# Editing a minibinder against a DUF1566 domain-containing protein

The target is a DUF1566 domain-containing protein from Nitrogeniibacter aestuarii. Its site is built mostly from loops and mixes aromatic and aliphatic side chains with charged ones.

Target sequence: MRRSKKQGRQALSEASCVGERSVKWLQMVGVLLCAPLTPLMGHAGDAEGAVGCKAGAGAEQSEPRAFGRYVLHGAIVFDQDTQLTWQRCSVGQRWDNARGCVGDVRFFSFDEAQEQGGGQWRVPTKEELGSLVDQARVEAKRTPTIDPVAFPNLDKINYGYWSSTPSDASQGWYVGFNAGDLEFSHRYRGYLFAVRLVCGEP

Starting minibinder, 71 residues: MSLVEKLYEEGLVKIILYFRNNDIEIDIEDFAKVIKKYADKFSDEELKEIYKMVYEDDGDVEEFLRLVRER

The two are predicted to dock like this:
Amino acid sequence: MRRSKKQGRQALSEASCVGERSVKWLQMVGVLLCAPLTPLMGHAGDAEGAVGCKAGAGAEQSEPRAFGRYVLHGAIVFDQDTQLTWQRCSVGQRWDNARGCVGDVRFFSFDEAQEQGGGQWRVPTKEELGSLVDQARVEAKRTPTIDPVAFPNLDKINYGYWSSTPSDASQGWYVGFNAGDLEFSHRYRGYLFAVRLVCGEP
Amino acid sequence: MSLVEKLYEEGLVKIILYFRNNDIEIDIEDFAKVIKKYADKFSDEELKEIYKMVYEDDGDVEEFLRLVRER
């Protein structure tokens, strides 16, 4: 009863019906002829340096480390699947090279969440945030449904994260990293969720 | 100061999240009883927002406000 009243079902229905994105994939096939020239030319290993996503404290002294789809680099992580760079800690925490993410996760209303970006760091769209859902963990029913090595120390009182995507005048889209929850859902803008910042072009 | 910052200063964020996680089992009077202890720190508009953080609708928001403000 508790989770079913949080509008989780509506997000699943909308995610299932997003055929508009699928159609746009089909039209992008022709562009594939030119796109491949980039992946082999990228020097993604140098300090996440492709786009100037600045690493947090200690990143200058850390070596990049591949871990599955992720390249870990101190306070930040590069996602090889999406080419996005993420802060490893939730807003409110700070990265410590010895201990990972320390301090308390901070929670925000939707509108206050949108103010948490700074410099090149921004609040992710719902699709970008949803790309962090770890499908193997979903299938295994393991909470949180995000890679806990790349993204340590989520606060178990609330695994919900705001996106930058408004749903309507009174709601915003969020991703809940709970096993059994829908990948996308929407919630009243005043509700309190965490924020994870992203860098890179969508 | 934002409402969320005031909630942190009063130690209420985790309390609100607790009530949200248990909203089916904890009725409006129990929530109001807890918030009443802090009522003088919040405007009526802020109290209405605190209600909506837990219940998502505004069906009983005026009753919540009445309960929080009564003697």

All structures and binding changes here are computed predictions, not laboratory observations.

At the start, the binder's first helix meets target R106, F107, E112 and L192, its second meets F107, I157 and Y191, and its fourth meets Y188 and L192. Each variant is compared with the parent sequence, meaning the best design so far.

## V4A

Would V4A likely loosen the binder's hold on the target?

Result: Yes, the predicted hold is far weaker. Binder V4, in the first helix, rests against target E112 and L192. Alanine gives up that packing, leaving a backbone hydrogen bond to E112, and the binder shifts. Its side chain is probably too small, and the edit is dropped.

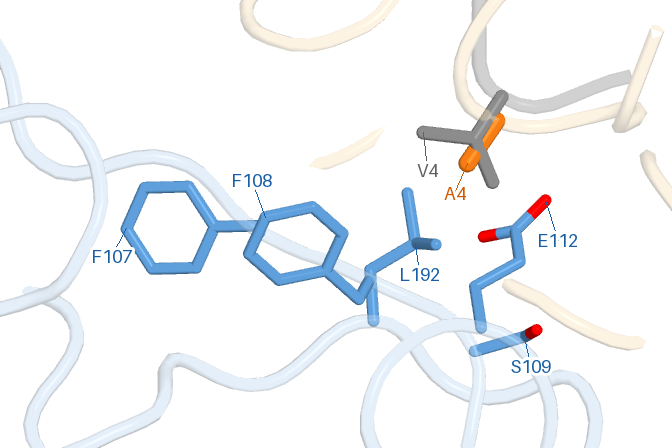
V4A near target E112 and L192, with the old side chain gray, the new one orange and target residues blue. The close-ups each come from a single predicted structure, whose polar contacts are dashed; the text follows the consensus of the predictions, so the two can differ.

## Y8L+I16M+E56Q

Does Y8L+I16M+E56Q tend to improve or spoil binding?

Result: It spoils predicted binding badly and is discarded. In the parent, binder Y8 lies against target R106 and hydrogen-bonds to the F107 backbone, binder I16 grazes target L192, and binder E56 forms a salt bridge with target R187. The variant cannot be placed reliably, so its contacts are unknown and no single edit can be blamed.

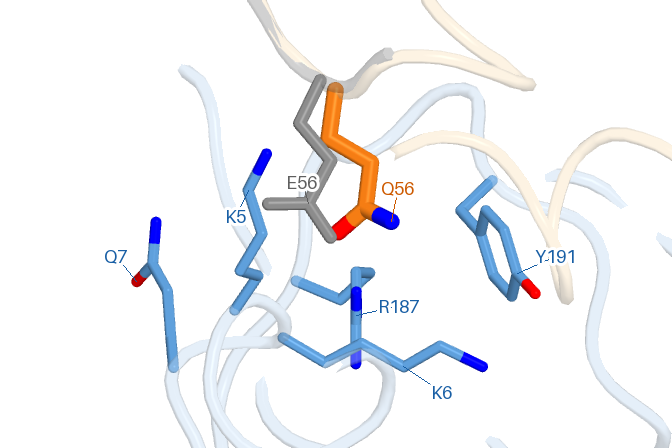
E56Q near target R187 and Y191, with the variant laid onto the parent's pose.

## R20Q

Does the R20Q variant bind less well than the parent sequence?

Result: No, it is predicted to bind better. Binder R20, in the second helix, leans on target Y191. Glutamine keeps that contact, reaches target L192 and hydrogen-bonds to its backbone. The binder shifts, settling its I16, E49 and M53 against target L192, Y188 and G190, respectively. A shorter, neutral amide seems to suit this loop's exposed backbone. R20Q joins the parent sequence.

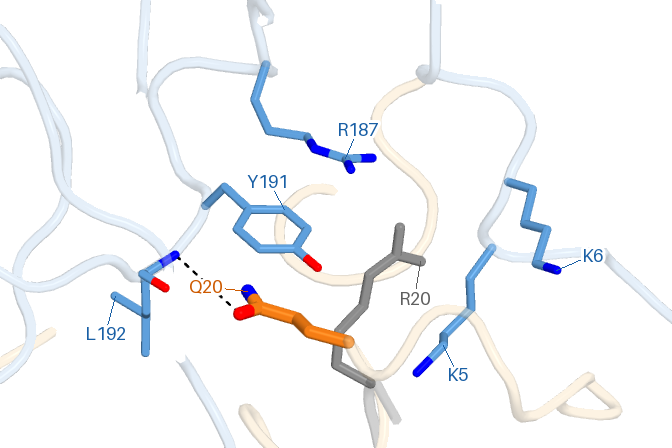
R20Q beside target Y191 and L192.

## Y8Q

Is Y8Q a favourable change for binding?

Result: No, it is modelled as strongly unfavourable and is not kept. Tyrosine's contacts with target R106 and the F107 backbone vanish, and glutamine finds no lasting replacement. This first-helix position probably needs a broad ring with a hydroxyl at its tip.

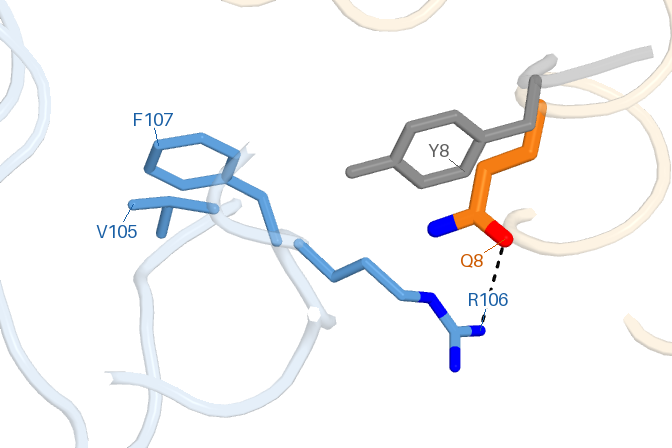
Y8Q beside target V105, R106 and F107.

## V4T+N21K+K52R

Would V4T+N21K+K52R compromise the binder's hold?

Result: Unlikely; the computed hold stays about the same. Binder T4 trades valine's packing for hydrogen bonds to target E112. Binder N21 only brushes the target, whereas K21 makes a backbone hydrogen bond to target K5. Binder R52 rests on target Y188 as lysine does, though binder E49 stops packing there. Gains and losses may cancel, and the parent stands.

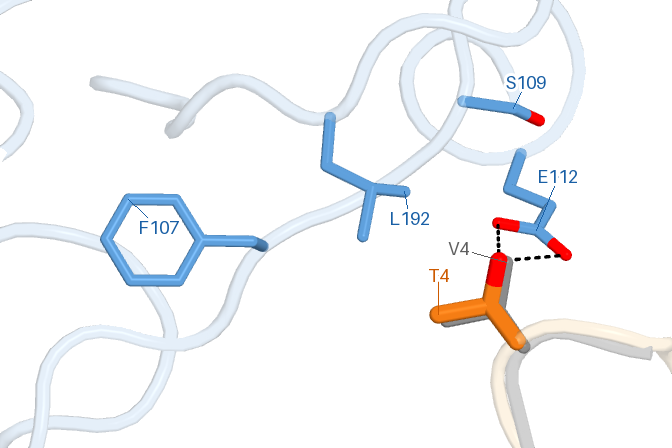
V4T near target S109, E112 and L192.

## I16P+I28F+D57F

Does I16P+I28F+D57F help or harm binding?

Result: It is expected to harm it, so the edits are dropped. Binder P16 still touches target L192, but proline may strain the second helix. In the third helix, F28 exchanges isoleucine's packing and backbone pairing with target M1 for contact with target R3, while binder F57 loses aspartate's salt bridge to R3. These effects cannot be separated.

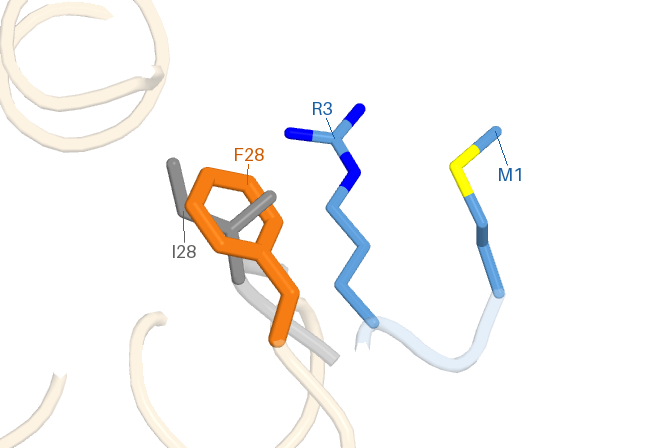
I28F beside target M1 and R3.

## D57N

Does the D57N variant bind less well than the parent sequence?

Result: No, it is predicted to bind about as well. Neutralising this binder loop residue removes its salt bridge with target R3, which suggests that the pairing contributes little. The parent is unchanged.

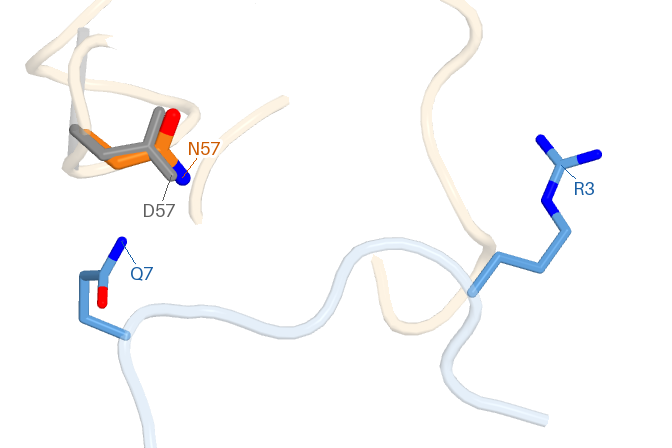
D57N near target R3 and Q7.

## I16M+F19A+D60F

Is I16M+F19A+D60F favourable for binding?

Result: No, predicted binding falls sharply, and the variant is rejected. Binder I16 packs against target L192, binder F19 makes a backbone hydrogen bond to target K5, and binder D60 pairs with target R3. None of the replacements keeps a stable contact, and the binder moves. Any of the edits could be responsible.

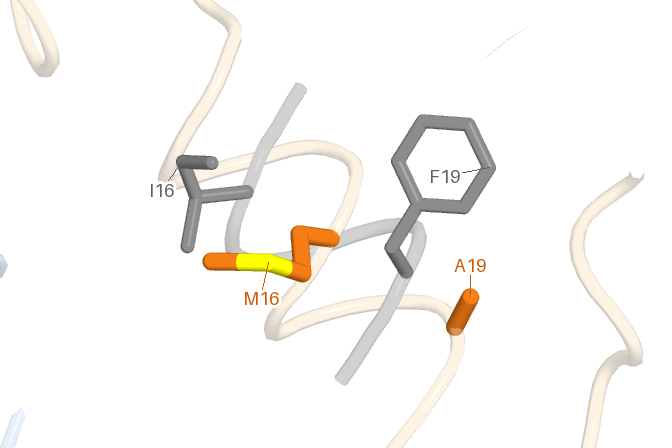
I16M+F19A, with the old binder laid onto the new pose and no target residue close enough to draw.

## I26Q+K52M+D57W

Would I26Q+K52M+D57W weaken the hold on the target?

Result: Probably not; the modelled hold is much the same, and the parent stays. Binder Q26, in a strand, loses isoleucine's contacts with target R3 and K5, and binder W57 loses the R3 salt bridge. Binder M52 still lies against target Y188, so a long side chain may matter more there than charge.

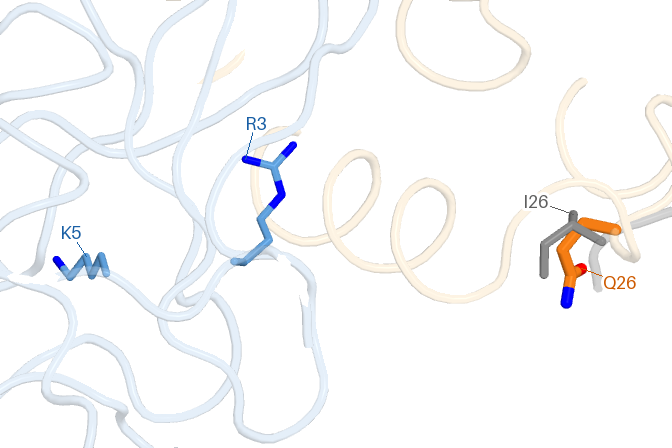
I26Q near target R3 and K5.

## M53V

Does M53V tend to improve or spoil binding?

Result: The prediction suggests neither. Binder M53, in the fourth helix, touches target G190 and L192, while the shorter valine reaches only G190. A smaller hydrophobic residue appears sufficient, but the parent retains methionine.

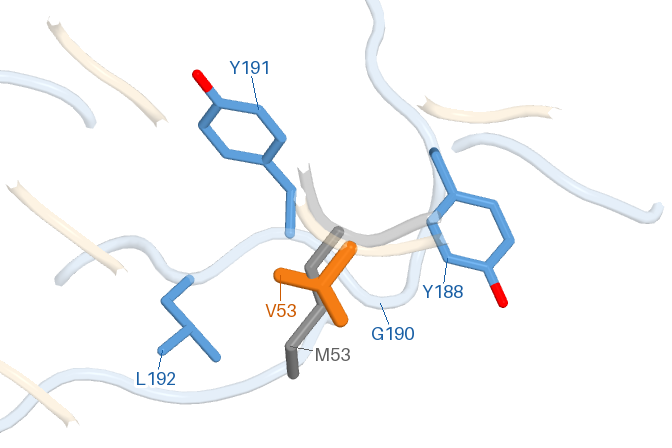
M53V beside target G190 and L192.

## V4T+K52R+E56G

Does the V4T+K52R+E56G variant bind less well than the parent sequence?

Result: No, its computed binding is better. Binder T4 leaves target L192 but both touches and hydrogen-bonds to E112, plausibly because threonine combines valine's branched shape with a hydroxyl. Binder R52 stays on target Y188.

Binder G56 gives up glutamate's packing and its salt bridge to target R187, merely grazing Y188. Nearby, binder V54 gains a backbone hydrogen bond to target Y191 as binder Q20 loses its own. Glycine may let the loop settle differently, though this comparison cannot credit one edit. All three enter the parent sequence.

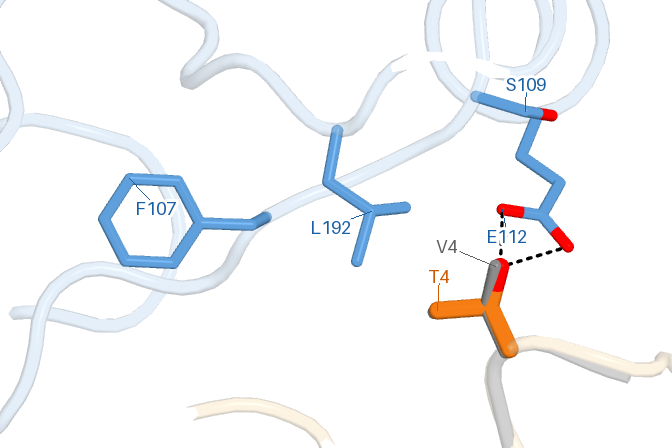
V4T near target F107, E112 and L192.

## N21K

Is N21K a favourable change?

Result: It is predicted to be roughly neutral and is not adopted. Binder N21, in the second helix, now hydrogen-bonds to target N158, whereas lysine lies against target I157. One contact apparently compensates for the other.

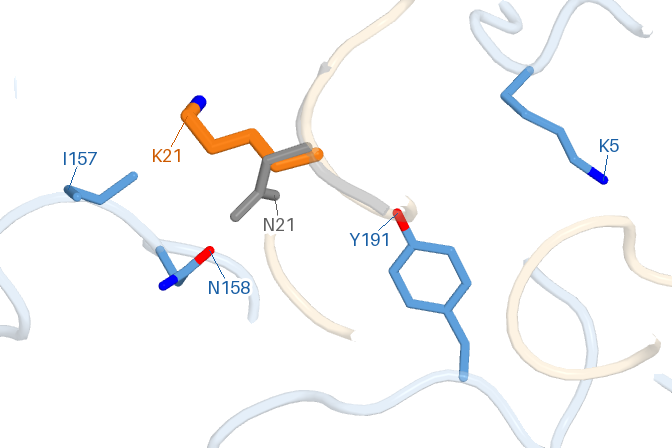
N21K beside target I157 and N158.

## L17Q

Would L17Q likely compromise the binder's hold?

Result: Yes, severely, according to the prediction. Binder L17, in the second helix, nestles among target F107, N158 and L192. Glutamine adds a hydrogen bond to N158 but loses L192, as does binder M53 when the pose moves. A polar amide seems poorly suited to this largely hydrophobic patch, and leucine stays.

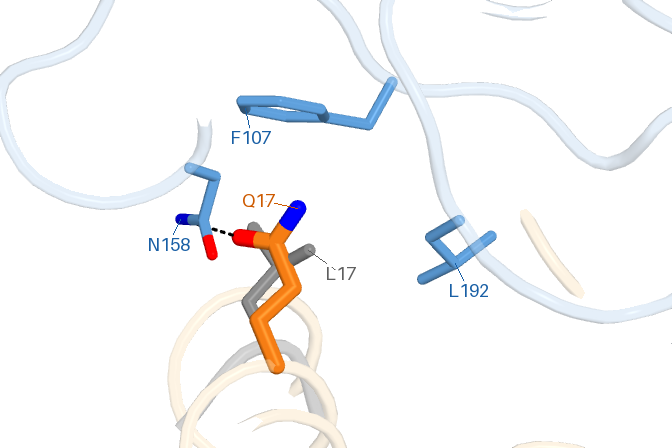
L17Q among target F107, N158 and L192.

## Y8I+E25A+R52K

Does Y8I+E25A+R52K improve or spoil binding?

Result: It greatly spoils modelled binding and is discarded. Binder I8 loses tyrosine's contacts with target R106 and F107. Binder position 25 has no lasting contact either way, and binder K52 still meets target Y188. Losing tyrosine is the likeliest cause, given Y8Q, although it is not isolated here.

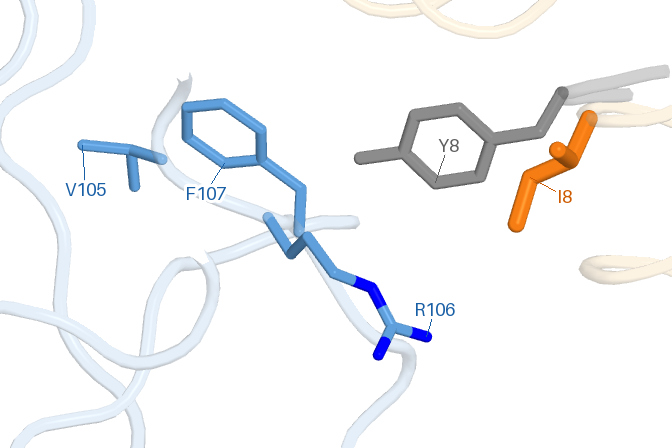
Y8I beside target V105, R106 and F107.

## F19Y+Q20L+M53E

Does the F19Y+Q20L+M53E variant bind less well than the parent sequence?

Result: Yes, it is predicted to bind far less well and is dropped. No dependable pose emerges, so explanations are tentative. Binder F19 has no stable contact in this parent. Leucine cannot reproduce the side-chain hydrogen bond from binder Q20 to the target L192 backbone, and M53E puts a charge where methionine meets target G190 and L192.

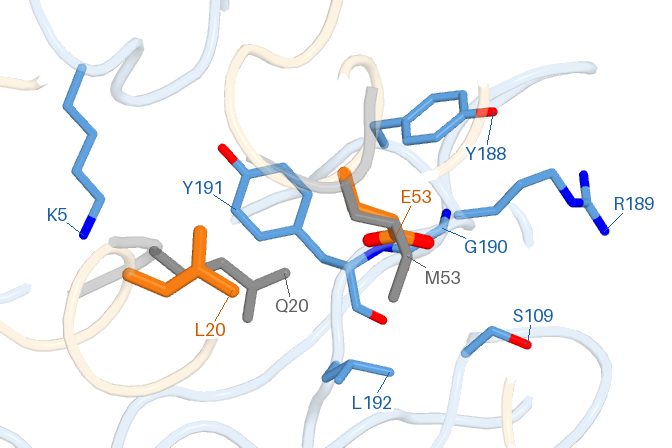
Q20L+M53E near target G190, Y191 and L192, with the variant laid onto the parent's pose.

## V4T+R20Q+K52R+E56G

The best design carries V4T+R20Q+K52R+E56G. It is predicted to bind far better than the start, with a confidently modelled interface.

Final sequence: MSLTEKLYEEGLVKIILYFQNNDIEIDIEDFAKVIKKYADKFSDEELKEIYRMVYGDDGDVEEFLRLVRER

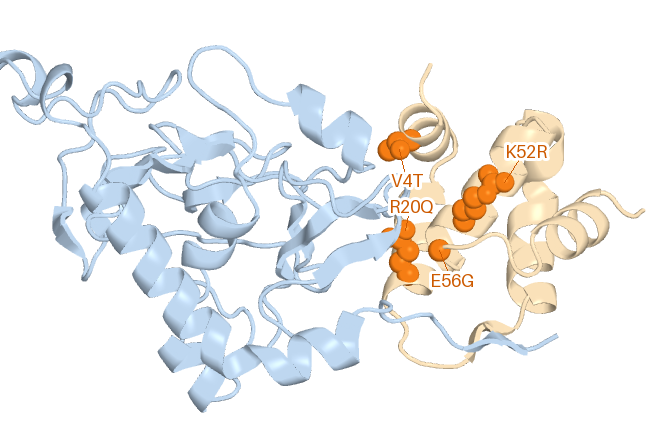
The final complex, with the target pale blue, the binder pale orange and side chains that differ from the start as orange spheres.

The predictions favour tyrosine at binder position 8, against target R106 and F107, and leucine at 17, between target F107 and L192. They prefer glutamine at 20 for the target L192 backbone, and a branched threonine or valine at 4 beside target E112. Hydrophobic residues at binder positions 16 and 53 and a long side chain at 52 complete the contact with target Y188 to L192. Glycine at 56 is favoured in combination with V4T+K52R, while positions 21 and 57 tolerate change.

The predictions argue against shrinking binder position 4 to alanine, replacing Y8 or making L17 polar. Less certainly, since these edits come only in combinations, they also discourage replacing I16 or putting a charge at 53.